# Reading the interface between a minibinder and a copper chaperone

The starting design is a helical minibinder of 94 residues that lays its first two helices against a copper chaperone from Massilia cavernae. Every structure here is computed rather than measured, and so is each effect, which reflects a model's assessment of the interface.

Target sequence: MSHNARIDAPIHMREIPMTYINLQLASSLHEAAVSRVVRALRAVPGVHAVDAQSEKSTVGINFDQDRTSQQELENVLADIGHRAKQNHSNGSCCGSCGG

Starting design: QALRRARRLIELYAYYVRRMLRNIRRNLAREGASEQNRQQLHFLRNVVIRYKEEAEEAAEEAEAAGEYEEAAFYRRILRELERILRELERLFRQ

Modelled complex:
């Protein structure tokens, strides 16, 4: 059944999920914070690679959508103080939970 | 220890980078230098540069700890990442 070639490249036989997103942060990302942002996101199971760009205040992420989600990654960013810009959420948050 | 956790992480660097490079090369062959493909090229190049720095740091830490077999492994990964970075730079020139 299995042989040595399979051990070298078990994933050659099927593709793993790889989803790429680029998140615009709501506030400026200072160079001193880049390493902390990268480490926090890489600690999430399913994240393959992270690139945080202080000059553009953006975070690019490659991840396995079966293990994590854009929302979970945005929650991690918010927890460490680097919230991603959102276009849809202000209405739903204010409309229900404020009262 | 911390060095053993770094080893497992660094093993995955080359694997994920190779997969991402394969995808980008396929997309470039199909579509050329579209906006999305250029963005992913930049992303991958920056990731490889960071992973190279981490692999080099891990090799230096292993050498300082006298763990020469670990250091040799990290330097092998570093050479592979350098090869991949050269390929990425060639793709940028196209």
């Amino acid at each position: 059944m299995s042989h040595n070639a399979r051990i070298d490249a078990p994933i050659h036989m099927r593709e793993i999920p790889m989803t790429y997103i680029n998140l615009q942060l709501a506030s400026s990302l200072h160079e001193a914070a880049v390493s902390r942002v990268v480490r926090a996101l890489r600690a999430v199971p399913g994240v393959h690679a992270v690139d945080a760009q202080s000059e553009k205040s953006t975070v690019g992420i490659n991840f396995d959508q079966d293990r994590t989600s854009q929302q979970e990654l945005e929650n991690v960013l918010a927890d460490i103080g680097h919230r991603a810009k959102q276009n849809h959420s202000n209405g739903s948050c204010c409309g229900s939970c404020g009262g | 220890q911390a060095l053993r956790r770094a080893r497992r992480l660094i093993e995955l660097y080359a694997y994920y980078v190779r997969r991402m490079l394969r995808n980008i090369r396929r997309n470039l062959a199909r579509e050329g230098a579209s906006e999305q493909n250029r963005q992913q090229l930049h992303f991958l190049r920056n990731v490889v540069i960071r992973y190279k720095e981490e692999a080099e740091e891990a090799a230096e830490e292993a050498e300082a700890a006298g763990e020469y077999e670990e250091a040799a492994f990290y330097r092998r990964i570093l050479r592979e990442l350098e090869r991949i970075l050269r390929e990425l730079e060639r793709l940028f020139r196209q």

On the binder's first helix, Y13 hydrogen-bonds to target R42, Y16 lies against target H48, and R26 forms a salt bridge with target E15. Binder R19 and M20 meet the target's loop residue M18, with M20 also reaching target A49 and N62.

The second helix crosses the target's strands. Binder Q39 and Q40 rest on target Y20, while F43 touches target Y20, A49, V50, D51, G60, I61 and N62. Binder N46 hydrogen-bonds to target D51, and V47 sits on target A49. Beside a target helix, binder R50 meets V38, and Y51 and E54 meet R42.

All substitutions are in the binder. Each design is made from and compared with the current lead, initially the starting design.

## Y to F at position 51

What happens when this tyrosine loses its hydroxyl?

Prediction: Affinity is about unchanged, and the current lead stays. Binder Y51 leans on target R42 and hydrogen-bonds to the backbone of target H48, whereas F51 keeps no steady contact. Binder Q39 also loses touch with target Y20. These contacts appear dispensable here.

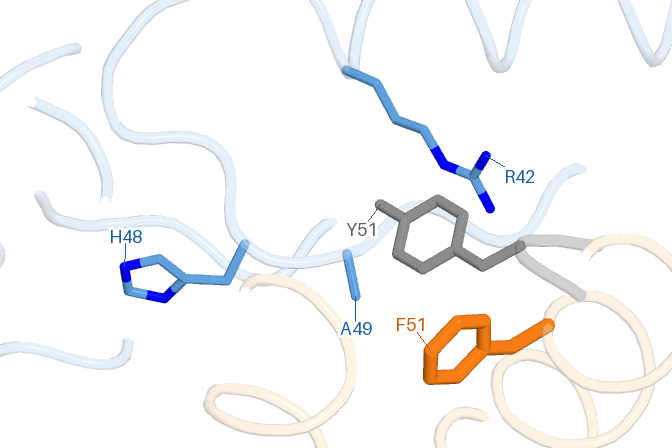
Y to F at position 51 near target R42, H48 and A49, with the old side chain gray, the new one orange and target residues blue, as in all close-ups. Each close-up shows one of several predicted models, with close polar atoms joined by dashes; some don't hold up in repeat predictions, and the text doesn't count them.

## M to E at position 20, V to A at 47, R to A at 50

How does a design with one new acid and two alanines fare?

Prediction: Affinity falls sharply, and the model cannot place the binder reliably. Binder M20 and V47 both cover target A49 in the current lead, and R50 covers target V38. Adding charge and trimming side chains plausibly spoils this nonpolar packing, though no single substitution can be blamed.

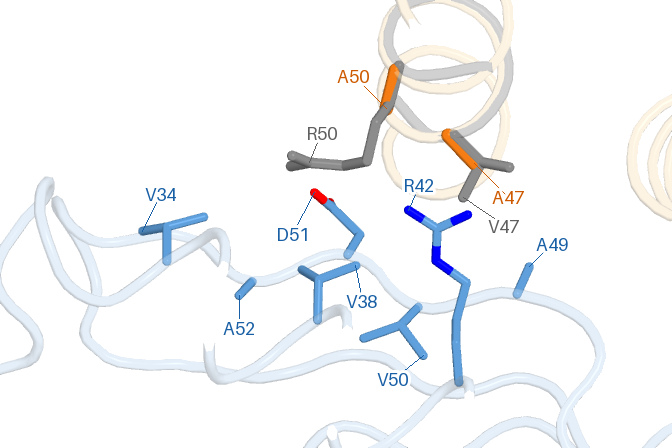
R to A at position 50 and V to A at 47, overlaid on the earlier pose near target V38, R42 and A49.

## Y to I at position 16, R to K at 26, N to F at 46

What follows from changing two shapes and exchanging one base for another?

Prediction: There is a large fall in affinity, with no dependable pose. The substitutions affect contacts with target H48, E15 and D51, respectively. Lysine keeps the positive charge, but phenylalanine cannot reproduce binder N46's hydrogen bond to target D51, making position 46 a reasonable suspect.

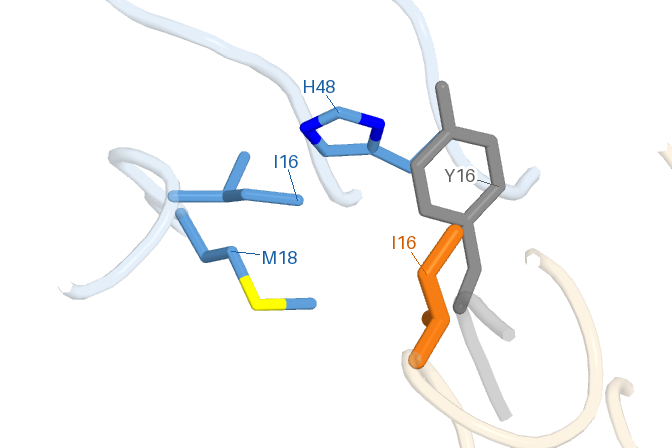
Y to I at position 16, near target I16, M18 and H48.

## F to P at position 43

What does proline do in place of this aromatic residue?

Prediction: Affinity falls steeply, and no convincing complex emerges. Binder F43 spreads across the target's strands from Y20 to D51 and N62. Proline offers much less surface and lacks the backbone NH that a helix uses, so both packing and helix shape may suffer.

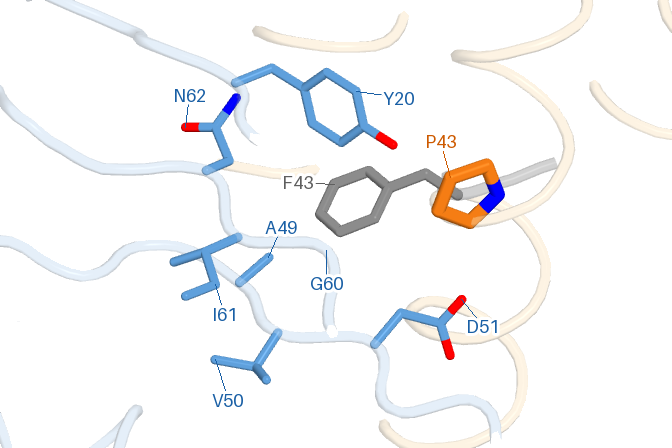
F to P at position 43, overlaid on the earlier pose near target Y20, A49, D51 and N62.

## Y to I at position 16, N to Q at 23, I to R at 49

How do a smaller side chain, a longer amide and an added charge combine?

Prediction: Affinity holds roughly level, so the substitutions are not kept. Binder I16 still meets target H48, suggesting that a ring is unnecessary there. Where binder N23 only grazes target M18, Q23 packs against it and hydrogen-bonds to its backbone. Binder position 49 has no steady contact either way, and R50 loses target V38. A new hydrogen bond need not bring a net gain.

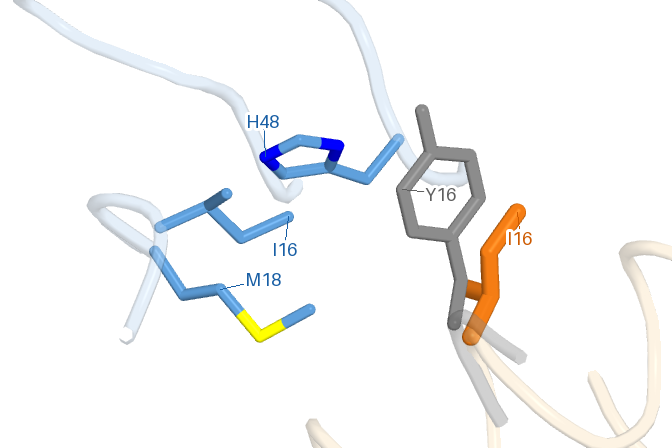
Y to I at position 16, beside target I16, M18 and H48.

## Y to Q at position 16, R to L at 50, Y to F at 51

What if position 16 becomes an amide while 50 and 51 become nonpolar?

Prediction: Affinity falls far below that of the current lead, and the pose is uncertain. The original residues contact target H48, V38 and R42. Since F51 alone is tolerated, suspicion rests on glutamine packing poorly against target H48, leucine removing a polar group near the target's helix, or the combination.

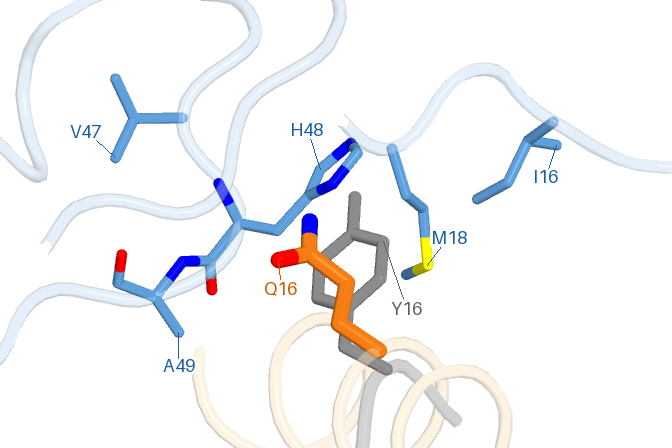
Y to Q at position 16, overlaid on the earlier pose near target M18, H48 and A49.

## M to W at position 20, N to H at 46, R to I at 50

What comes of introducing two aromatic side chains and a branched one?

Prediction: A large fall in affinity leaves no trustworthy pose. Tryptophan may crowd the space that flexible binder M20 fills between target M18, A49 and N62. Histidine may miss the hydrogen bond to target D51, and isoleucine is much shorter than the arginine that meets target V38. Their effects cannot be separated.

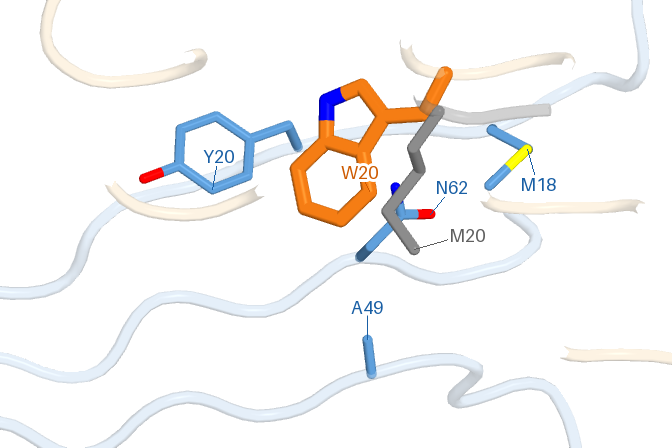
M to W at position 20, near target M18, Y20, A49 and N62.

## R to E at position 19, M to F at 20, Q to M at 40

How does a charge reversal fare alongside two nonpolar replacements?

Prediction: Affinity falls heavily. Binder R19 packs against target M18, but E19 only brushes target I16 and M18, and its charge may be unwelcome near target E15. Binder F20 keeps target M18 and N62 but loses A49, while M40 still rests on target Y20. The lost packing points tentatively to the first helix.

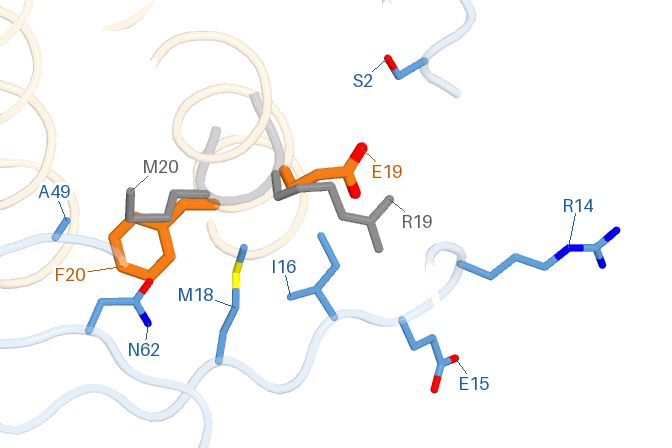
R to E at position 19 and M to F at 20, near target E15, I16, M18, A49 and N62.

## F to L at position 43

What is the effect of exchanging an aromatic side chain for an aliphatic one?

Prediction: Affinity falls sharply, and the binder has no reliable placement. Leucine is nonpolar and suits helices, so those properties are evidently not enough. The broad, flat ring of binder F43 probably covers the target's strands around A49 and G60 in a way leucine cannot.

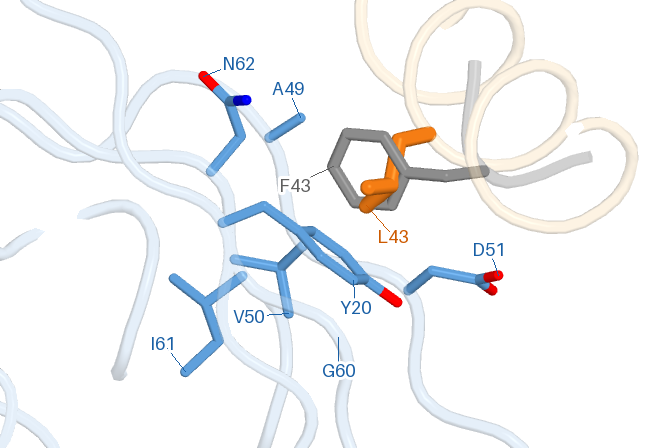
F to L at position 43, near target Y20, A49, D51, G60 and N62.

## R to Q at position 19, R to Y at 50, Y to L at 51

What happens when two arginines go and a tyrosine shifts by one position?

Prediction: The fall in affinity is large, with no settled pose. The replaced residues contact target M18, V38, R42 and H48. Losing two positive charges near target E15 and D51 could matter, as could a rigid ring at binder position 50, but the cause is unresolved.

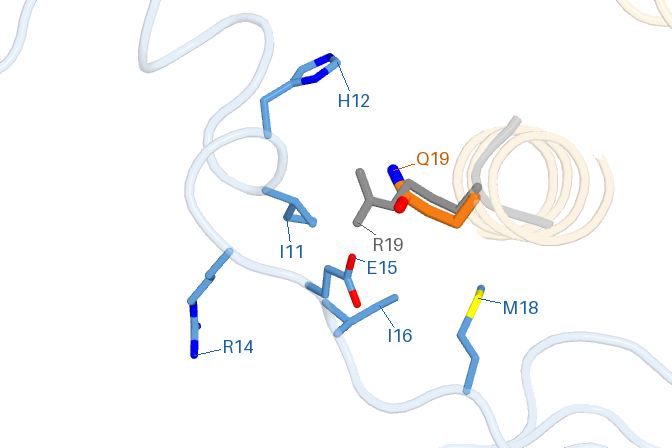
R to Q at position 19, overlaid on the earlier pose near target E15, I16 and M18.

## V to M at position 47

How does a longer nonpolar side chain perform here?

Prediction: Affinity falls a long way, and the model finds no credible arrangement. Binder V47 sits directly against target A49. This single substitution suggests a tight space that accommodates compact valine but not the extra length of methionine.

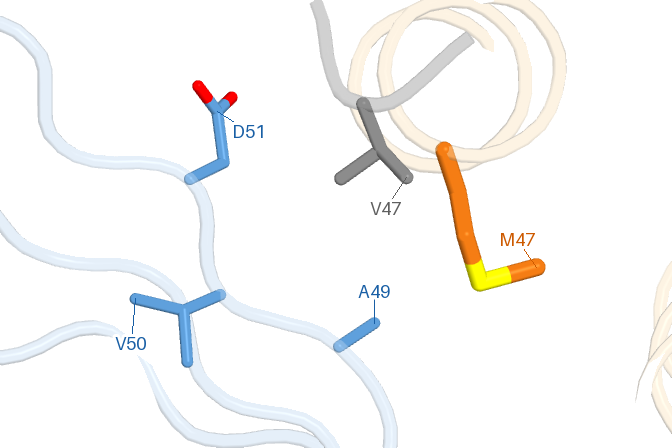
V to M at position 47, near target A49, V50 and D51.

## L to Q at position 9, R to Q at 50, E to D at 70

What do two glutamines and a shorter acid bring?

Prediction: Affinity rises, and this design becomes the current lead with all three substitutions. Binder R50's packing against target V38 gives way to hydrogen bonds from Q50 to target R42 and the backbone of target V50. A neutral amide can both donate and accept hydrogen bonds, and avoids placing a positive charge beside target R42. Binder positions 9 and 70 have no steady target contact before or after, so Q50 is the likeliest contributor, though it is not tested alone.

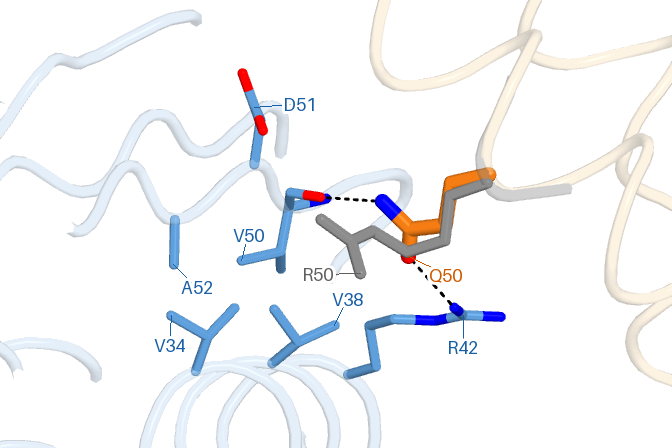
R to Q at position 50, near target V38, R42 and V50.

## Y to V at position 16, N to E at 23, Y to F at 51

How does the design respond to replacing two tyrosines and adding an acid?

Prediction: Affinity stays about the same, as does the current lead. Binder V16 preserves the contacts that Y16 now makes with target M18 and H48. Binder E23 loses a marginal contact with target M18, and F51 trades the backbone hydrogen bond to target H48 for packing against target R42. Binder R19 gains a salt bridge with target E15. Positions 16 and 51 again seem accommodating.

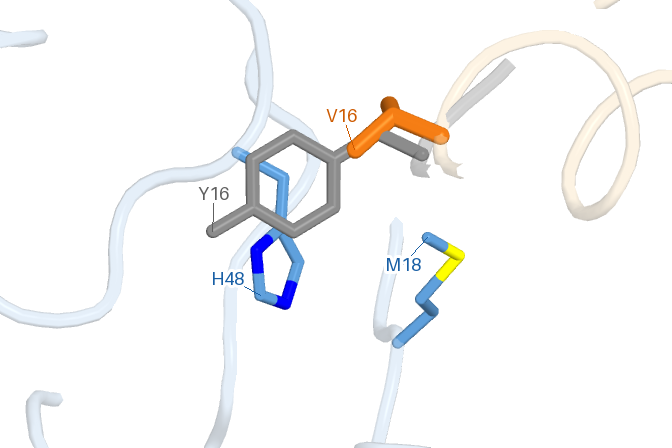
Y to V at position 16, beside target M18 and H48.

## Q to L at position 9, R to K at 19, E to D at 54

What results from restoring a leucine and shortening two charged residues?

Prediction: Affinity falls markedly. Binder D54 loses the salt bridge that E54 makes with target R42, and Q50 loses its hydrogen bond to that same arginine. Binder K19 packs against target I16 and M18 but lacks R19's hydrogen bond to the I16 backbone. Position 9 still has no steady contact. With the charges preserved, reach and geometry seem to matter.

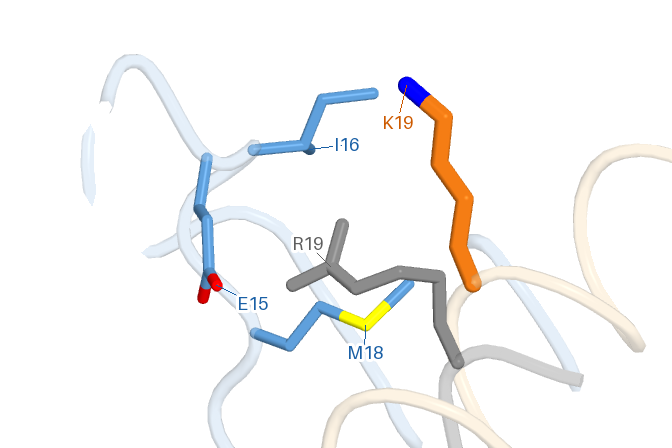
R to K at position 19, near target E15, I16 and M18.

## R to Q at position 19, R to E at 26, F to Y at 43

What if two arginines are replaced and a ring gains a hydroxyl?

Prediction: Affinity falls greatly, and the pose becomes unreliable. Binder R26 has no steady contact in the current lead, but R19 engages target I16 and M18. Replacing both may make the approach to target E15 less favorable. A hydroxyl at binder position 43 could also disturb the ring's close fit on the strands.

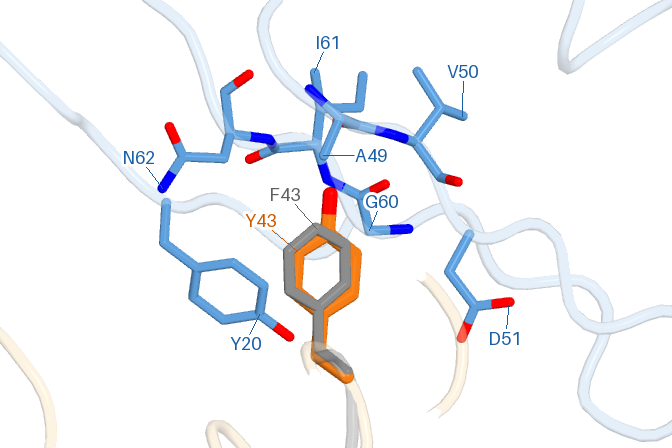
F to Y at position 43, overlaid on the earlier pose near target Y20, A49, G60 and N62.

## Q to I at position 40

What changes when this amide becomes a branched hydrocarbon?

Prediction: Affinity rises, and I40 is carried into the current lead. Both binder residues pack against target Y20, so the contact partner is the same. Isoleucine probably offers the aromatic ring a better nonpolar surface. Methionine appears here earlier in a much weaker predicted binder, but its accompanying substitutions obscure its own effect.

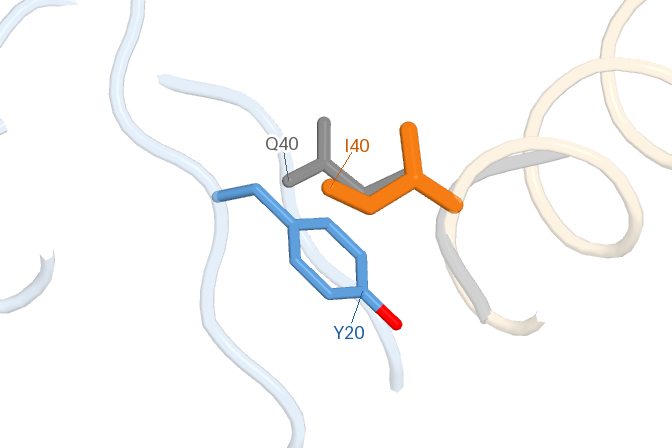
Q to I at position 40 beside target Y20, with the old binder overlaid on the new pose.

## Y to V at position 16, R to G at 26, N to F at 46

How do valine, glycine and phenylalanine work together?

Prediction: Affinity falls steeply, with no secure placement. Binder V16 is tolerated in an earlier design, which directs attention elsewhere. Glycine may loosen the first helix even though R26 has no steady target contact, and F46 cannot supply N46's hydrogen bond to target D51.

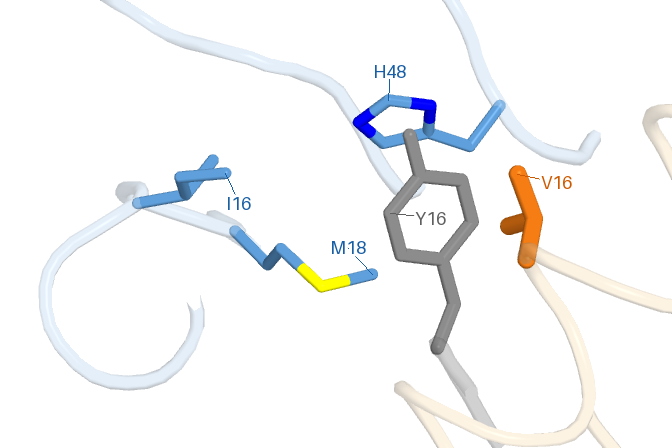
Y to V at position 16, near target I16, M18 and H48.

## L to F at position 12, N to R at 23, N to M at 46

What is the effect of enlarging all three side chains?

Prediction: Affinity undergoes a large fall, and the pose is in doubt. Binder L12 has no steady contact and N23 only skims target M18, whereas N46 hydrogen-bonds to target D51. Losing that bond is a plausible cause, although added bulk at the other positions may contribute.

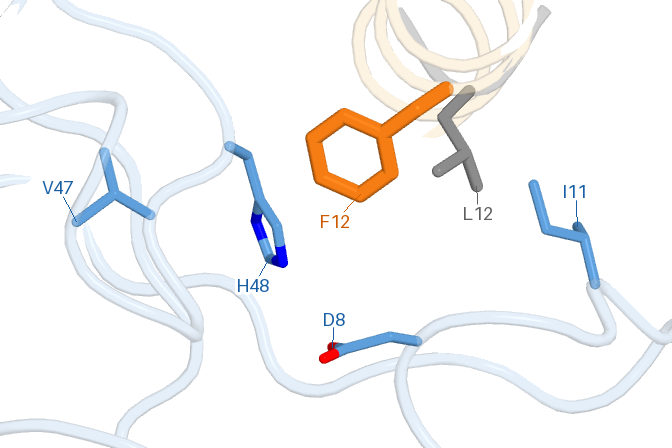
L to F at position 12, overlaid on the earlier pose near target D8, I11, V47 and H48.

## The final design and the target's preferences

The best design carries L to Q at position 9, Q to I at 40, R to Q at 50 and E to D at 70. Its predicted affinity is far above that of the start, and its interface is modelled with confidence.

Final design: QALRRARRQIELYAYYVRRMLRNIRRNLAREGASEQNRQILHFLRNVVIQYKEEAEEAAEEAEAAGEYEDAAFYRRILRELERILRELERLFRQ

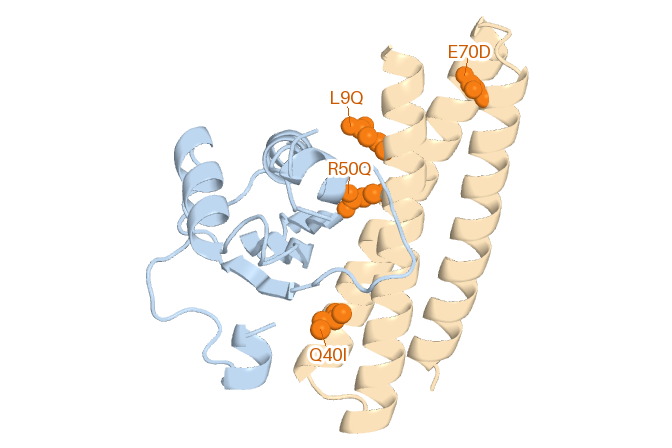
The whole final complex, with the target pale blue, the binder pale orange and side chains that differ from the start as orange spheres.

The predictions favor a closely fitted nonpolar core on the binder's second helix: phenylalanine at 43 across the target's strands, compact valine at 47 against target A49, and isoleucine at 40 against target Y20. Single substitutions support each choice.

Around that core, they favor binder Q50 for bonding to the target V50 backbone, N46 for target D51, and E54 for reaching target R42. On the first helix, they favor keeping R19 and flexible M20 against target M18. This evidence is less direct, because these positions change only in combinations. Binder Y13 bonds to target R42 but is never varied. Position 16 tolerates isoleucine or valine, and 51 tolerates phenylalanine.

The predictions argue against proline or leucine at binder position 43 and methionine at 47. More tentatively, they discourage shortening the acid at 54, replacing R19 or N46, and putting a charge or a bulky ring at 20.